Side-chain swaps in a minibinder against a sortase

The target was a sortase family protein from Lactobacillaceae, possibly a single domain of it. The binder was a 66-residue minibinder with a short strand, a loop and three helices. All structures and binding outcomes here were computed, not measured.

Target sequence: MQLGVDKYPNGYLIIPSIGTRLPIYNRANNYTLALGVGKSYYLDSEFGKGNFCVAGHDMEQPGILLSDLHRINLGDQIILTGYNGQQYKYRVTSKKVVPPTVKIVDGKPVQGSAFYMPKDQEKPIVTVYTCANGGLNRLVVQGKLI

Starting binder sequence: EIEIDFPPMDPSEFKRLRKPANLRLIKKAQKLFQKATDSKGFSSFLSEAFQEEAHKLLIEIFSSEQ

Structure prediction before any mutation:
């Protein structure tokens, strides 16, 4: 089985208000989610474009992985930083607890959902969500590029 | 008008990672990563330390039958 973990992460996730700083890997699997967050759903997404989605564990232990995500507030910043130090800053616009499904209408995820793809004239978005097994729901945080 | 699941995660993995020994490994690796990416940009020396700890973490967590 391919491990699917690069020697270096593709970049890193920073949420200053809650002290989160984690590696971003190119996929979400058992190995990468033990180390940080992984791209989910839109596996070819790029920082600062479209809907950049990452999944992570809420381990119910402060300071570990995405355990502090529940403390984020609307208006906080989410920052994606690439290898070259280029930063993409987003402002949190949505924080929702949702069922573990996403509604599709006419072949597209609905507006406001975790996997909604913004139109070309809309701001790119970032989506950070937990994958904790203990709940029937997902905590989904979204932000718009500044 | 259909619903799709969020990409699934292995429930046994959540249980495995929450064992106290594994949480310690995860926290240690996170601290090294945070140092490697902290103040003045990406530190190649601290990044090597993170990669060594990440490798040990993956071996210890996923090679044992805990």
């Amino acid at each position: 089985m391919q491990l699917g973990v690069d020697k270096y992460p593709n970049g890193y996730l920073i949420i200053p208000s809650i002290g989160t700083r984690l590696p971003i890997y190119n996929r979400a699997n058992n190995y990468t989610l033990a180390l940080g967050v992984g791209k989910s759903y839109y596996l070819d997404s790029e920082f600062g474009k479209g809907n950049f989605c990452v999944a992570g564990h809420d381990m119910e232990q402060p300071g570990i992985l995405l355990s502090d995500l529940h403390r984020i507030n609307l208006g906080d910043q989410i920052i994606l930083t690439g290898y070259n130090g280029q930063q993409y800053k987003y402002r949190v616009t949505s924080k929702k607890v949702v069922p573990p499904t996403v509604k599709i209408v006419d072949g597209k995820p609905v507006q406001g959902s975790a996997f909604y793809m913004p139109k070309d004239q809309e701001k790119p978005i970032v989506t950070v969500y937990t994958c904790a097994n203990g709940g029937l729901n997902r905590l989904v945080v979204q932000g718009k590029l500044i | 008008e259909i619903e799709i699941d969020f990409p699934p995660m292995d429930p046994s993995e959540f249980k495995r990672l929450r064992k106290p020994a594994n949480l310690r490994l995860i926290k240690k690796a996170q601290k090294l990563f945070q140092k490697a990416t902290d103040s003045k940009g990406f530190s190649s020396f601290l990044s090597e330390a993170f990669q060594e700890e990440a490798h040990k973490l993956l071996i210890e967590i996923f090679s044992s039958e805990q």

The site was broad. The binder's strand paired with the target's strand at Val102 and Ile104, and its loop reached a pocket lined by the target's Pro100, Phe115 and Tyr129. Its helices lay over the target's Met59 to Leu65 loop, the strands around Tyr12 and Arg21, and the helical patch from Asn30 to Leu35. Each step was made on the best design so far and compared with it.

The first step, I4D with E13A, was predicted to favor binding. The binder's Ile4 had packed against the target's Tyr41, Val102 and Ile104. Asp4 kept the backbone pairing with Val102 and hydrogen-bonded to Tyr41, whose hydroxyl suits a carboxylate. In the first helix, Ala13 touched the target's Asn30 as Glu13 had, while the binder's Asp10 gained a hydrogen bond to it. Either swap could have helped, and both were carried forward.

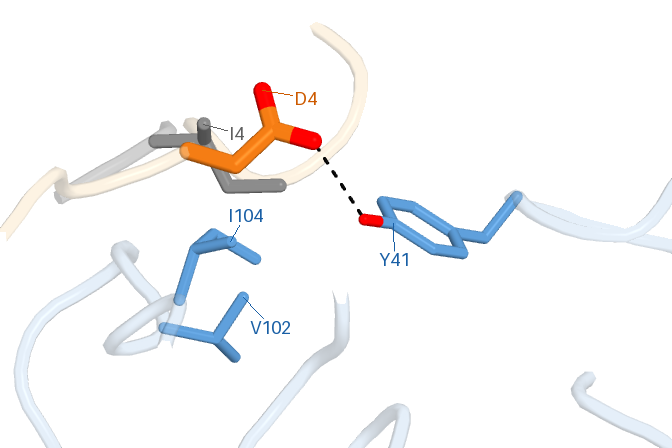
I4D beside the target's Tyr41, Val102 and Ile104, with the old side chain gray, the new one orange and target residues blue. These views use one predicted model apiece and draw its polar contacts as dashes; the text counts only contacts that most of the models share.

Swapping in E3D, D4F and F50M gave a weaker predicted binder. Phe4 packed on the target's Tyr41, Ile104 and Phe115 but could not keep the hydrogen bond to Tyr41, which may have mattered more than added nonpolar surface. Asp3 still touched the target's Thr101, and the third-helix swap at position 50 removed only a glancing contact. The swaps were dropped.

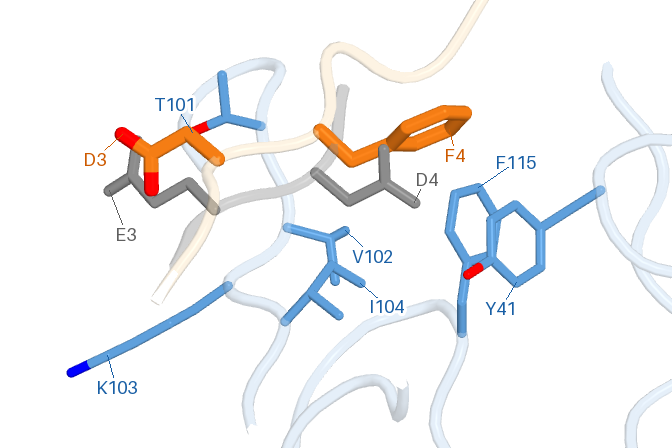
D4F and E3D with the target's Tyr41, Thr101, Val102, Ile104 and Phe115.

With L17T and Q30M, predicted binding fell sharply. The binder's Gln30, in the second helix, had hydrogen-bonded to the target's backbone at Gly63 and Leu65. Methionine packed in the same place but had no amide to satisfy those groups. Thr17, in the first helix, still touched the target's Ala34 and Met59, though with less nonpolar surface than leucine. Both losses plausibly contributed, and neither swap was kept.

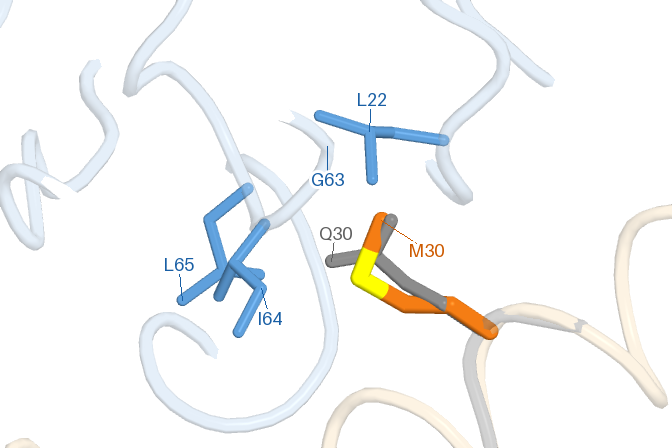
Q30M with the target's Leu22, Gly63, Ile64 and Leu65.

For the binder carrying E1L and T37M, predicted association was on par with the best design so far, which stayed in place. Leu1 gave up the terminal glutamate's salt bridge to the target's Lys103. In the second helix, Met37 kept contact with the target's Tyr12 and packed on Arg21, where Thr37 had made a hydrogen bond through its backbone. Apparently these polar contacts were dispensable or replaceable.

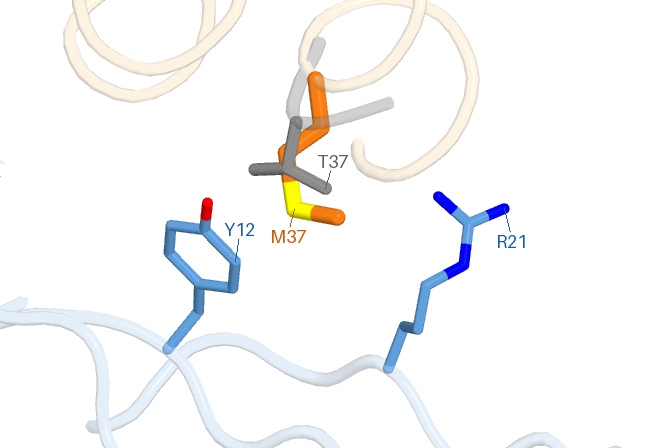
T37M beside the target's Tyr12 and Arg21.

R18H with Q34K had a neutral influence on predicted binding and was not adopted. In the first helix, His18 lost arginine's salt bridge to the target's Glu60 but kept the hydrogen bond to the backbone of Met59. Lys34 stayed against the target's Arg21 and added a hydrogen bond to the backbone of Gly19. The changes may have offset each other, or each mattered little.

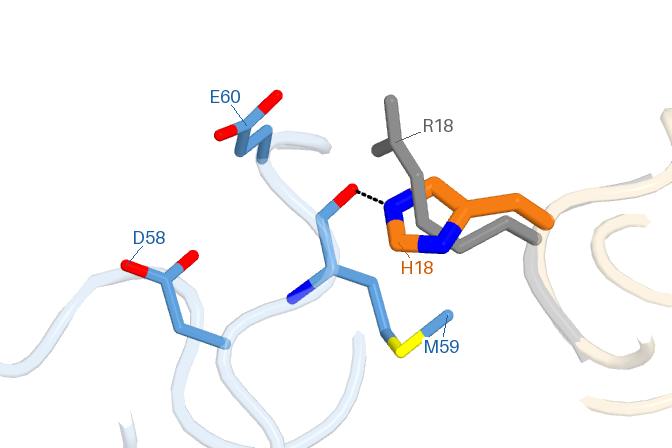
R18H near the target's Asp58, Met59 and Glu60.

Swapping in M9Y, D10H and L17V weakened predicted binding, so they were discarded. In the binder's loop, Tyr9 reached beyond the target's Cys131 to Ala132 and hydrogen-bonded to the backbone of Asn133. However, His10 lost aspartate's hydrogen bond to the target's Asn30, and the shorter Val17 no longer reached Ala34. Those losses may have outweighed anything the tyrosine offered.

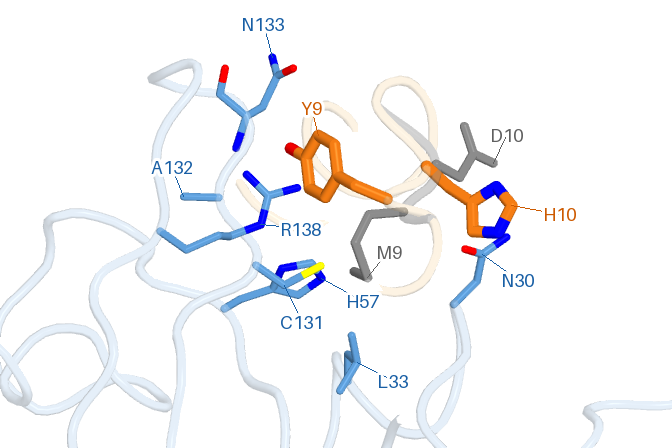
M9Y and D10H near the target's Asn30, Cys131, Ala132 and Asn133.

E3D and F14L left predicted binding about level, and the best design so far stood. The shorter Asp3 only grazed the target's strand. In the first helix, Phe14 had covered the target's His57, Met59 and Asn133, whereas Leu14 touched only His57. A ring therefore seemed unnecessary there, and E3D looked an unlikely cause of the second step's decline.

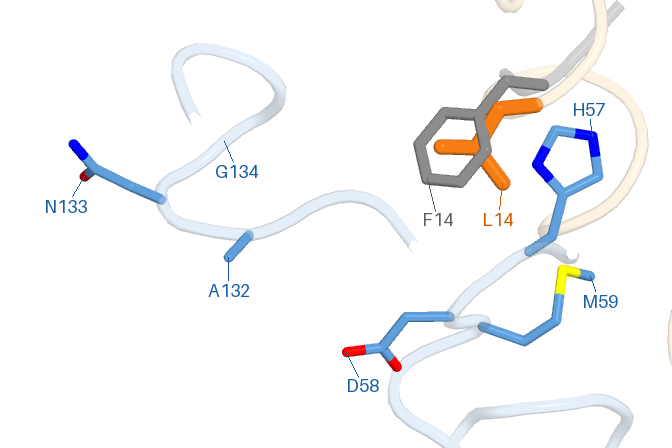
F14L with the target's His57, Met59 and Asn133.

For the binder carrying E3K, D4F and L23D, predicted association was strongly disfavored. Lys3 still touched the target's Thr101, but Phe4 lost the hydrogen bond to Tyr41, and the binder's backbone bonds to Pro100, Val102 and Ile104 disappeared. In the second helix, Asp23 lost leucine's contact with the target's Met59 and put a charge against its nonpolar Ile64. Both the loosened strand and that mismatch were likely costs, and all three swaps were dropped.

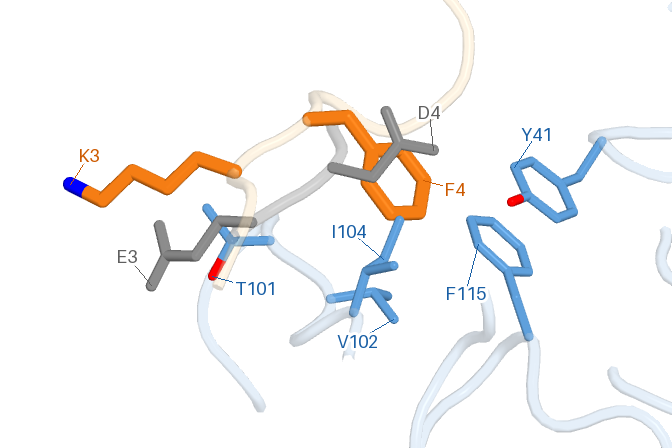
D4F and E3K with the target's Tyr41, Thr101, Val102, Ile104 and Phe115.

K27G, L57H and F62L together disfavored predicted binding and were set aside. Gly27 had no side chain to lay on the target's Ile64, and glycine also tends to destabilize helices. In the third helix, His57 lost leucine's contact with the target's Leu35, while Leu62 kept Tyr31 but no longer reached Asn30. Each swap thinned the packing, so none could be singled out.

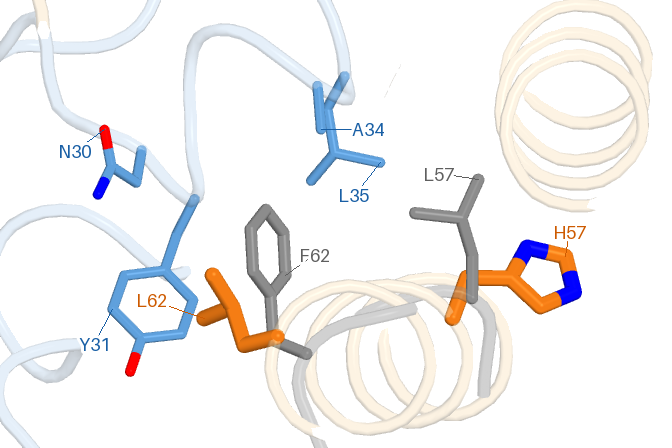
F62L and L57H by the target's Asn30, Tyr31, Ala34 and Leu35.

Swapping in E1W and L17S produced a weaker predicted binder, which was not kept. Trp1 lay against the target's Lys103 without a salt bridge, as the tolerated leucine had. The small, polar Ser17 lost steady contact with the target's Ala34 and Met59. It was the likelier cause, since designs with threonine or valine there had also fared worse.

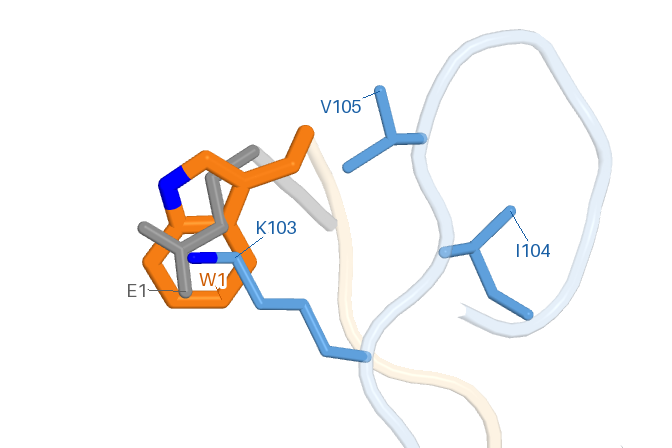
E1W beside the target's Lys103, Ile104 and Val105.

With T37V and Q51A, predicted binding dropped steeply, and both were discarded. Val37 packed on the target's Tyr12 and Arg21 much as methionine had, although its branched side chain suits a helix less well. In the third helix, Ala51 touched the target's Tyr8 but lost glutamine's hydrogen bond to the backbone of Lys7. That bond had also vanished in the neutral fourth step, so the contacts did not explain so large a fall.

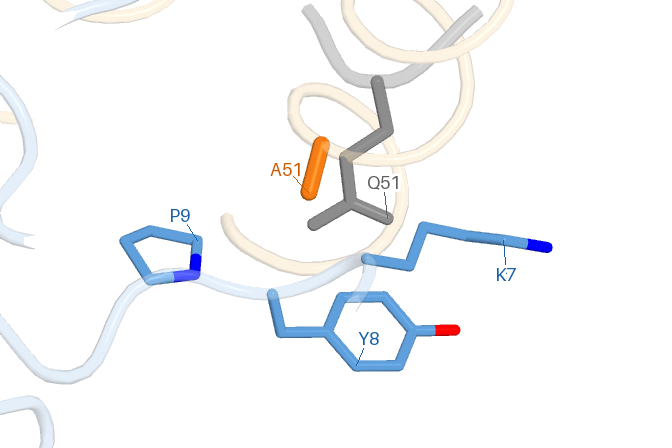
Q51A near the target's Lys7, Tyr8 and Pro9.

For the binder carrying P7L and A54W, predicted association was disfavored. The loop's Pro7 had rested on the rings of the target's Tyr41 and Phe115, whereas Leu7 met Cys131 instead. Trp54 added packing on the target's Pro23 and a hydrogen bond to Tyr25, but the nearby binder residues Gln51 and Leu57 lost their contacts. A looser loop or a crowded third helix could have been responsible, and neither swap was retained.

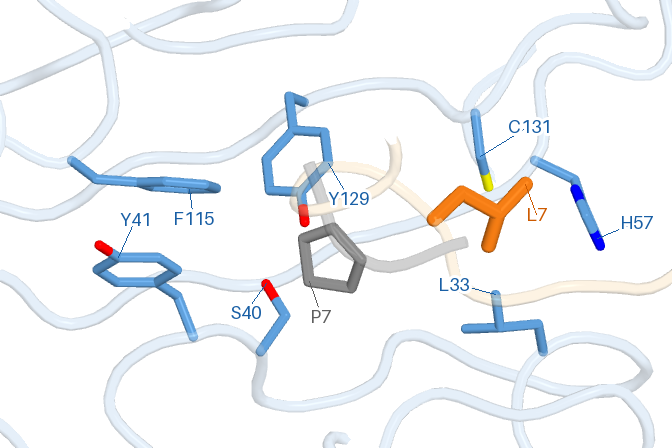
P7L with the target's Tyr41, Phe115 and Cys131.

D4A with I26E strongly disfavored predicted binding and was rejected. The complex could not be modelled with confidence, so there were no new contacts to read. Alanine could not supply Asp4's hydrogen bond to the target's Tyr41, and glutamate brought a charge to where the second helix's Ile26 had packed on the target's Leu65. Either might have unsettled the interface.

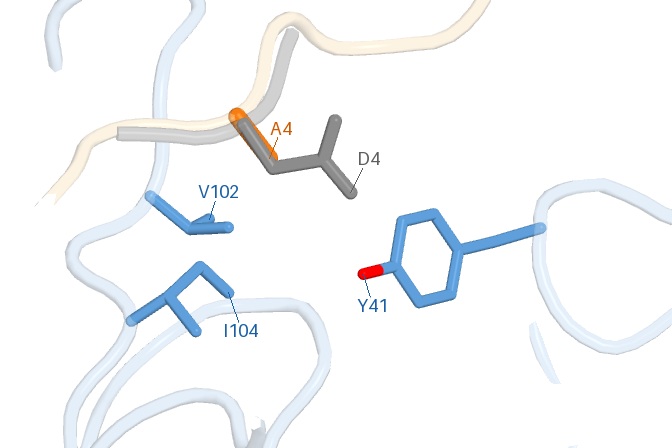
D4A with the target's Tyr41, Val102 and Ile104.

Swapping in A13S, Q30L and E48N weakened predicted binding, and they went no further. Ser13 gained a hydrogen bond to the target's Asn30, while Asn48 lost glutamate's bond to the target's Tyr8. Leu30, like methionine before it, packed on the target's Leu22, Ile64 and Leu65 without bonding to the backbone. This repetition suggested that position 30 needed its amide despite the nonpolar neighbors.

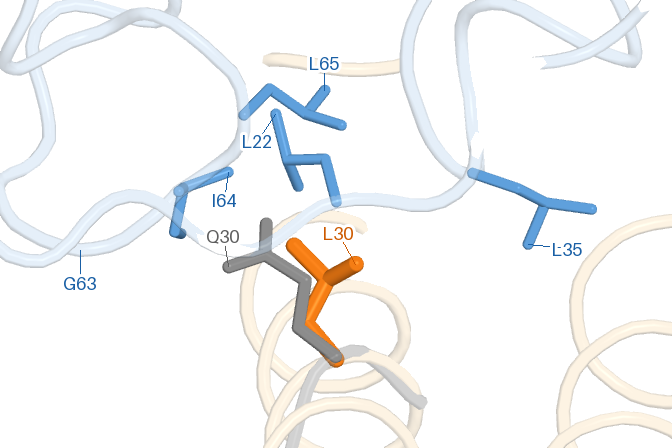
Q30L with the target's Leu22, Gly63, Ile64 and Leu65.

E1F and S47G moved predicted binding in neither direction, so the best design so far remained. Phe1 touched the target's Lys103 without the salt bridge, and the third helix's Ser47 had only brushed the target's Tyr8. Tolerance of a ring at position 1 added to the suspicion that L17S had caused the tenth step's decline.

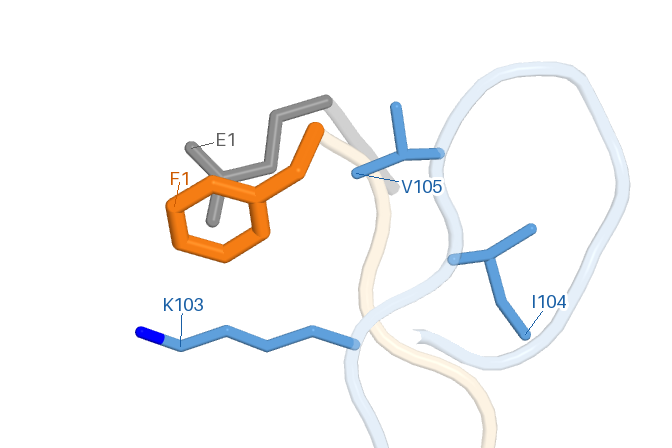
E1F beside the target's Lys103, Ile104 and Val105.

For the binder carrying F6H and D10Y, predicted association was disfavored, and both swaps were dropped. The binder's Phe6 had filled the pocket formed by target residues including Pro100, Val102, Phe115, Tyr129 and Val140. The more polar His6 touched only the target's Tyr41 and lost the backbone bond to Pro100. Tyr10 traded a hydrogen bond to the target's Asn30 for one to the backbone of Ala28. The vacated, largely nonpolar pocket seemed the greater cost.

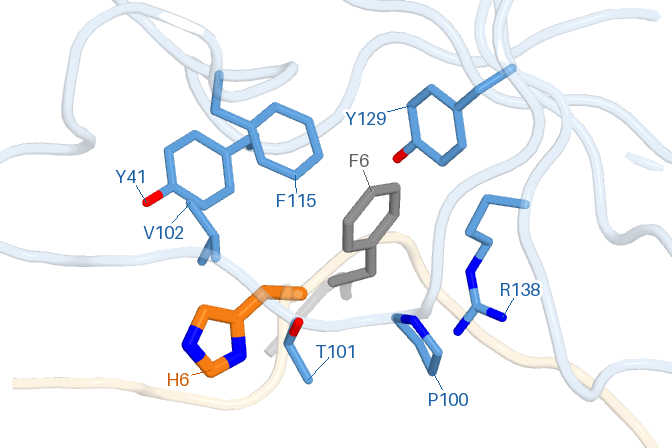
F6H with the target's Tyr41, Pro100, Val102, Phe115 and Tyr129.

E1D, I2D and E65Y together favored predicted binding and were carried forward. Asp1 lost the salt bridge to the target's Lys103, Asp2 kept the backbone pairing with the target's Ile104 and packed against it, and position 65 had no steady target contact before or after. Extra negative charge near Lys103 might have helped, but the contacts offered no clear explanation.

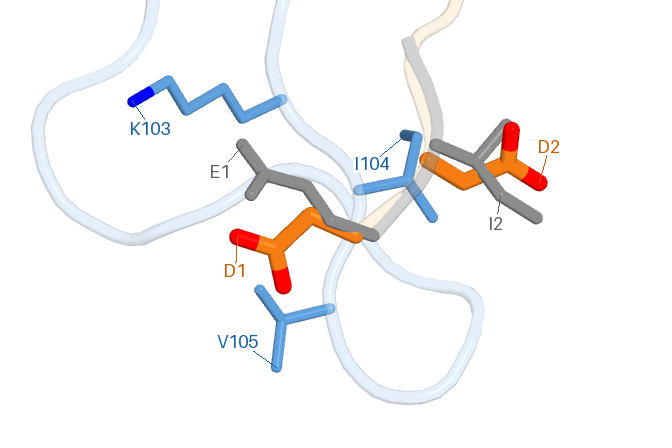
I2D and E1D beside the target's Lys103, Ile104 and Val105.

Swapping Q51L and L57Q into this new best design so far gave a weaker predicted binder, which was not kept. Leu51 packed on the target's Lys7 and Tyr8 in place of hydrogen-bonding to the backbone. Gln57, like histidine earlier, lost the target's Leu35. Polar side chains may have suited that nonpolar patch poorly, though the fourth step had lost both of the old contacts without evident cost.

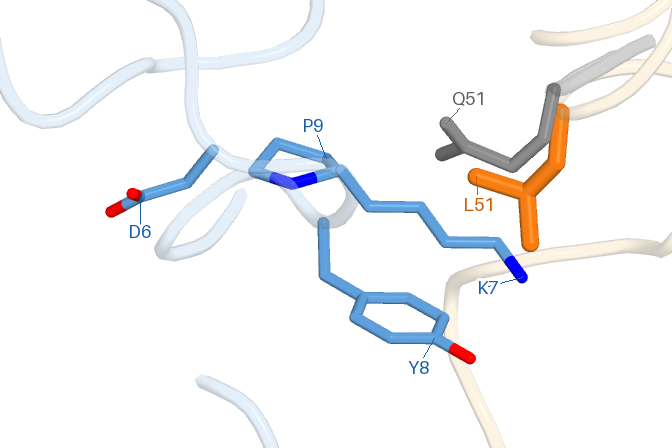
Q51L near the target's Asp6, Lys7, Tyr8 and Pro9.

With F6G, M9G and D10S, predicted binding went down, and the swaps were discarded. Gly6 left the target's pocket essentially empty, Gly9 lost methionine's packing on the target's His57 and Cys131, and Ser10 bonded to the target's Asn30 through its backbone. The binder's Pro7 also left the target's Tyr41 and Phe115. The loop had probably lost both its anchors and some rigidity.

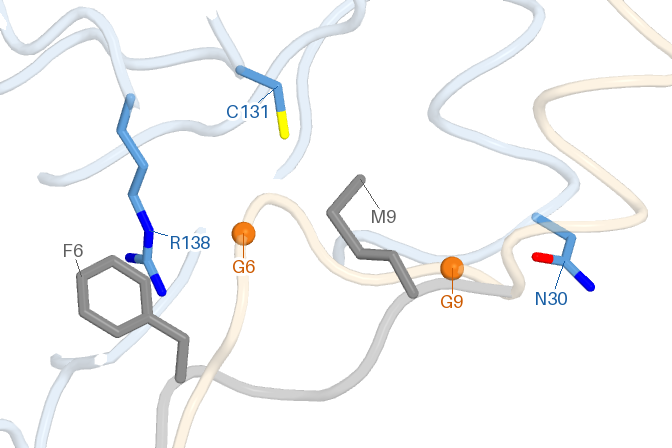
F6G and M9G near the target's Asn30, Cys131 and Arg138, with the old binder laid onto the new pose.

The best design overall carried E1D, I2D, I4D, E13A and E65Y. It was predicted to bind far better than the starting design, with a confidently modelled interface.

Final binder sequence: DDEDDFPPMDPSAFKRLRKPANLRLIKKAQKLFQKATDSKGFSSFLSEAFQEEAHKLLIEIFSSYQ

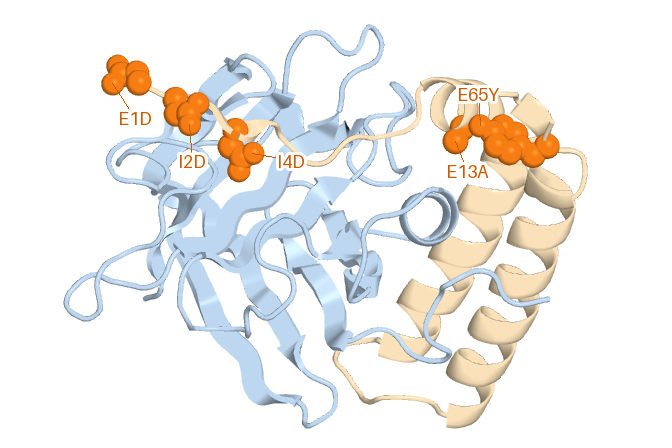
The whole final complex, with the target pale blue, the binder pale orange and side chains that differ from the start as orange spheres.

Since swaps always came in groups, the preferences at single positions remained inferences. The predictions favored a binder strand paired with the target's Val102 and Ile104, with aspartate at position 4 bonding to the target's Tyr41 and acidic residues at the tip. In the loop, they favored Phe6 filling the nonpolar pocket, Pro7 against the target's aromatic rings and Asp10 bonding to the target's Asn30.

On the binder's helices, they favored leucine-sized nonpolar side chains at positions 17, 23 and 26, covering the target's Ala34, Met59, Ile64 and Leu65, and glutamine at position 30 to satisfy the target's backbone. Gln51 and Leu57 had less certain support, while positions 1, 14, 18, 34 and 47 tolerated the changes seen in the neutral steps. The predictions argued against emptying the pocket, shrinking position 17, putting charges on the nonpolar patches, and trading the hydrogen bonds at positions 4 and 30 for extra packing.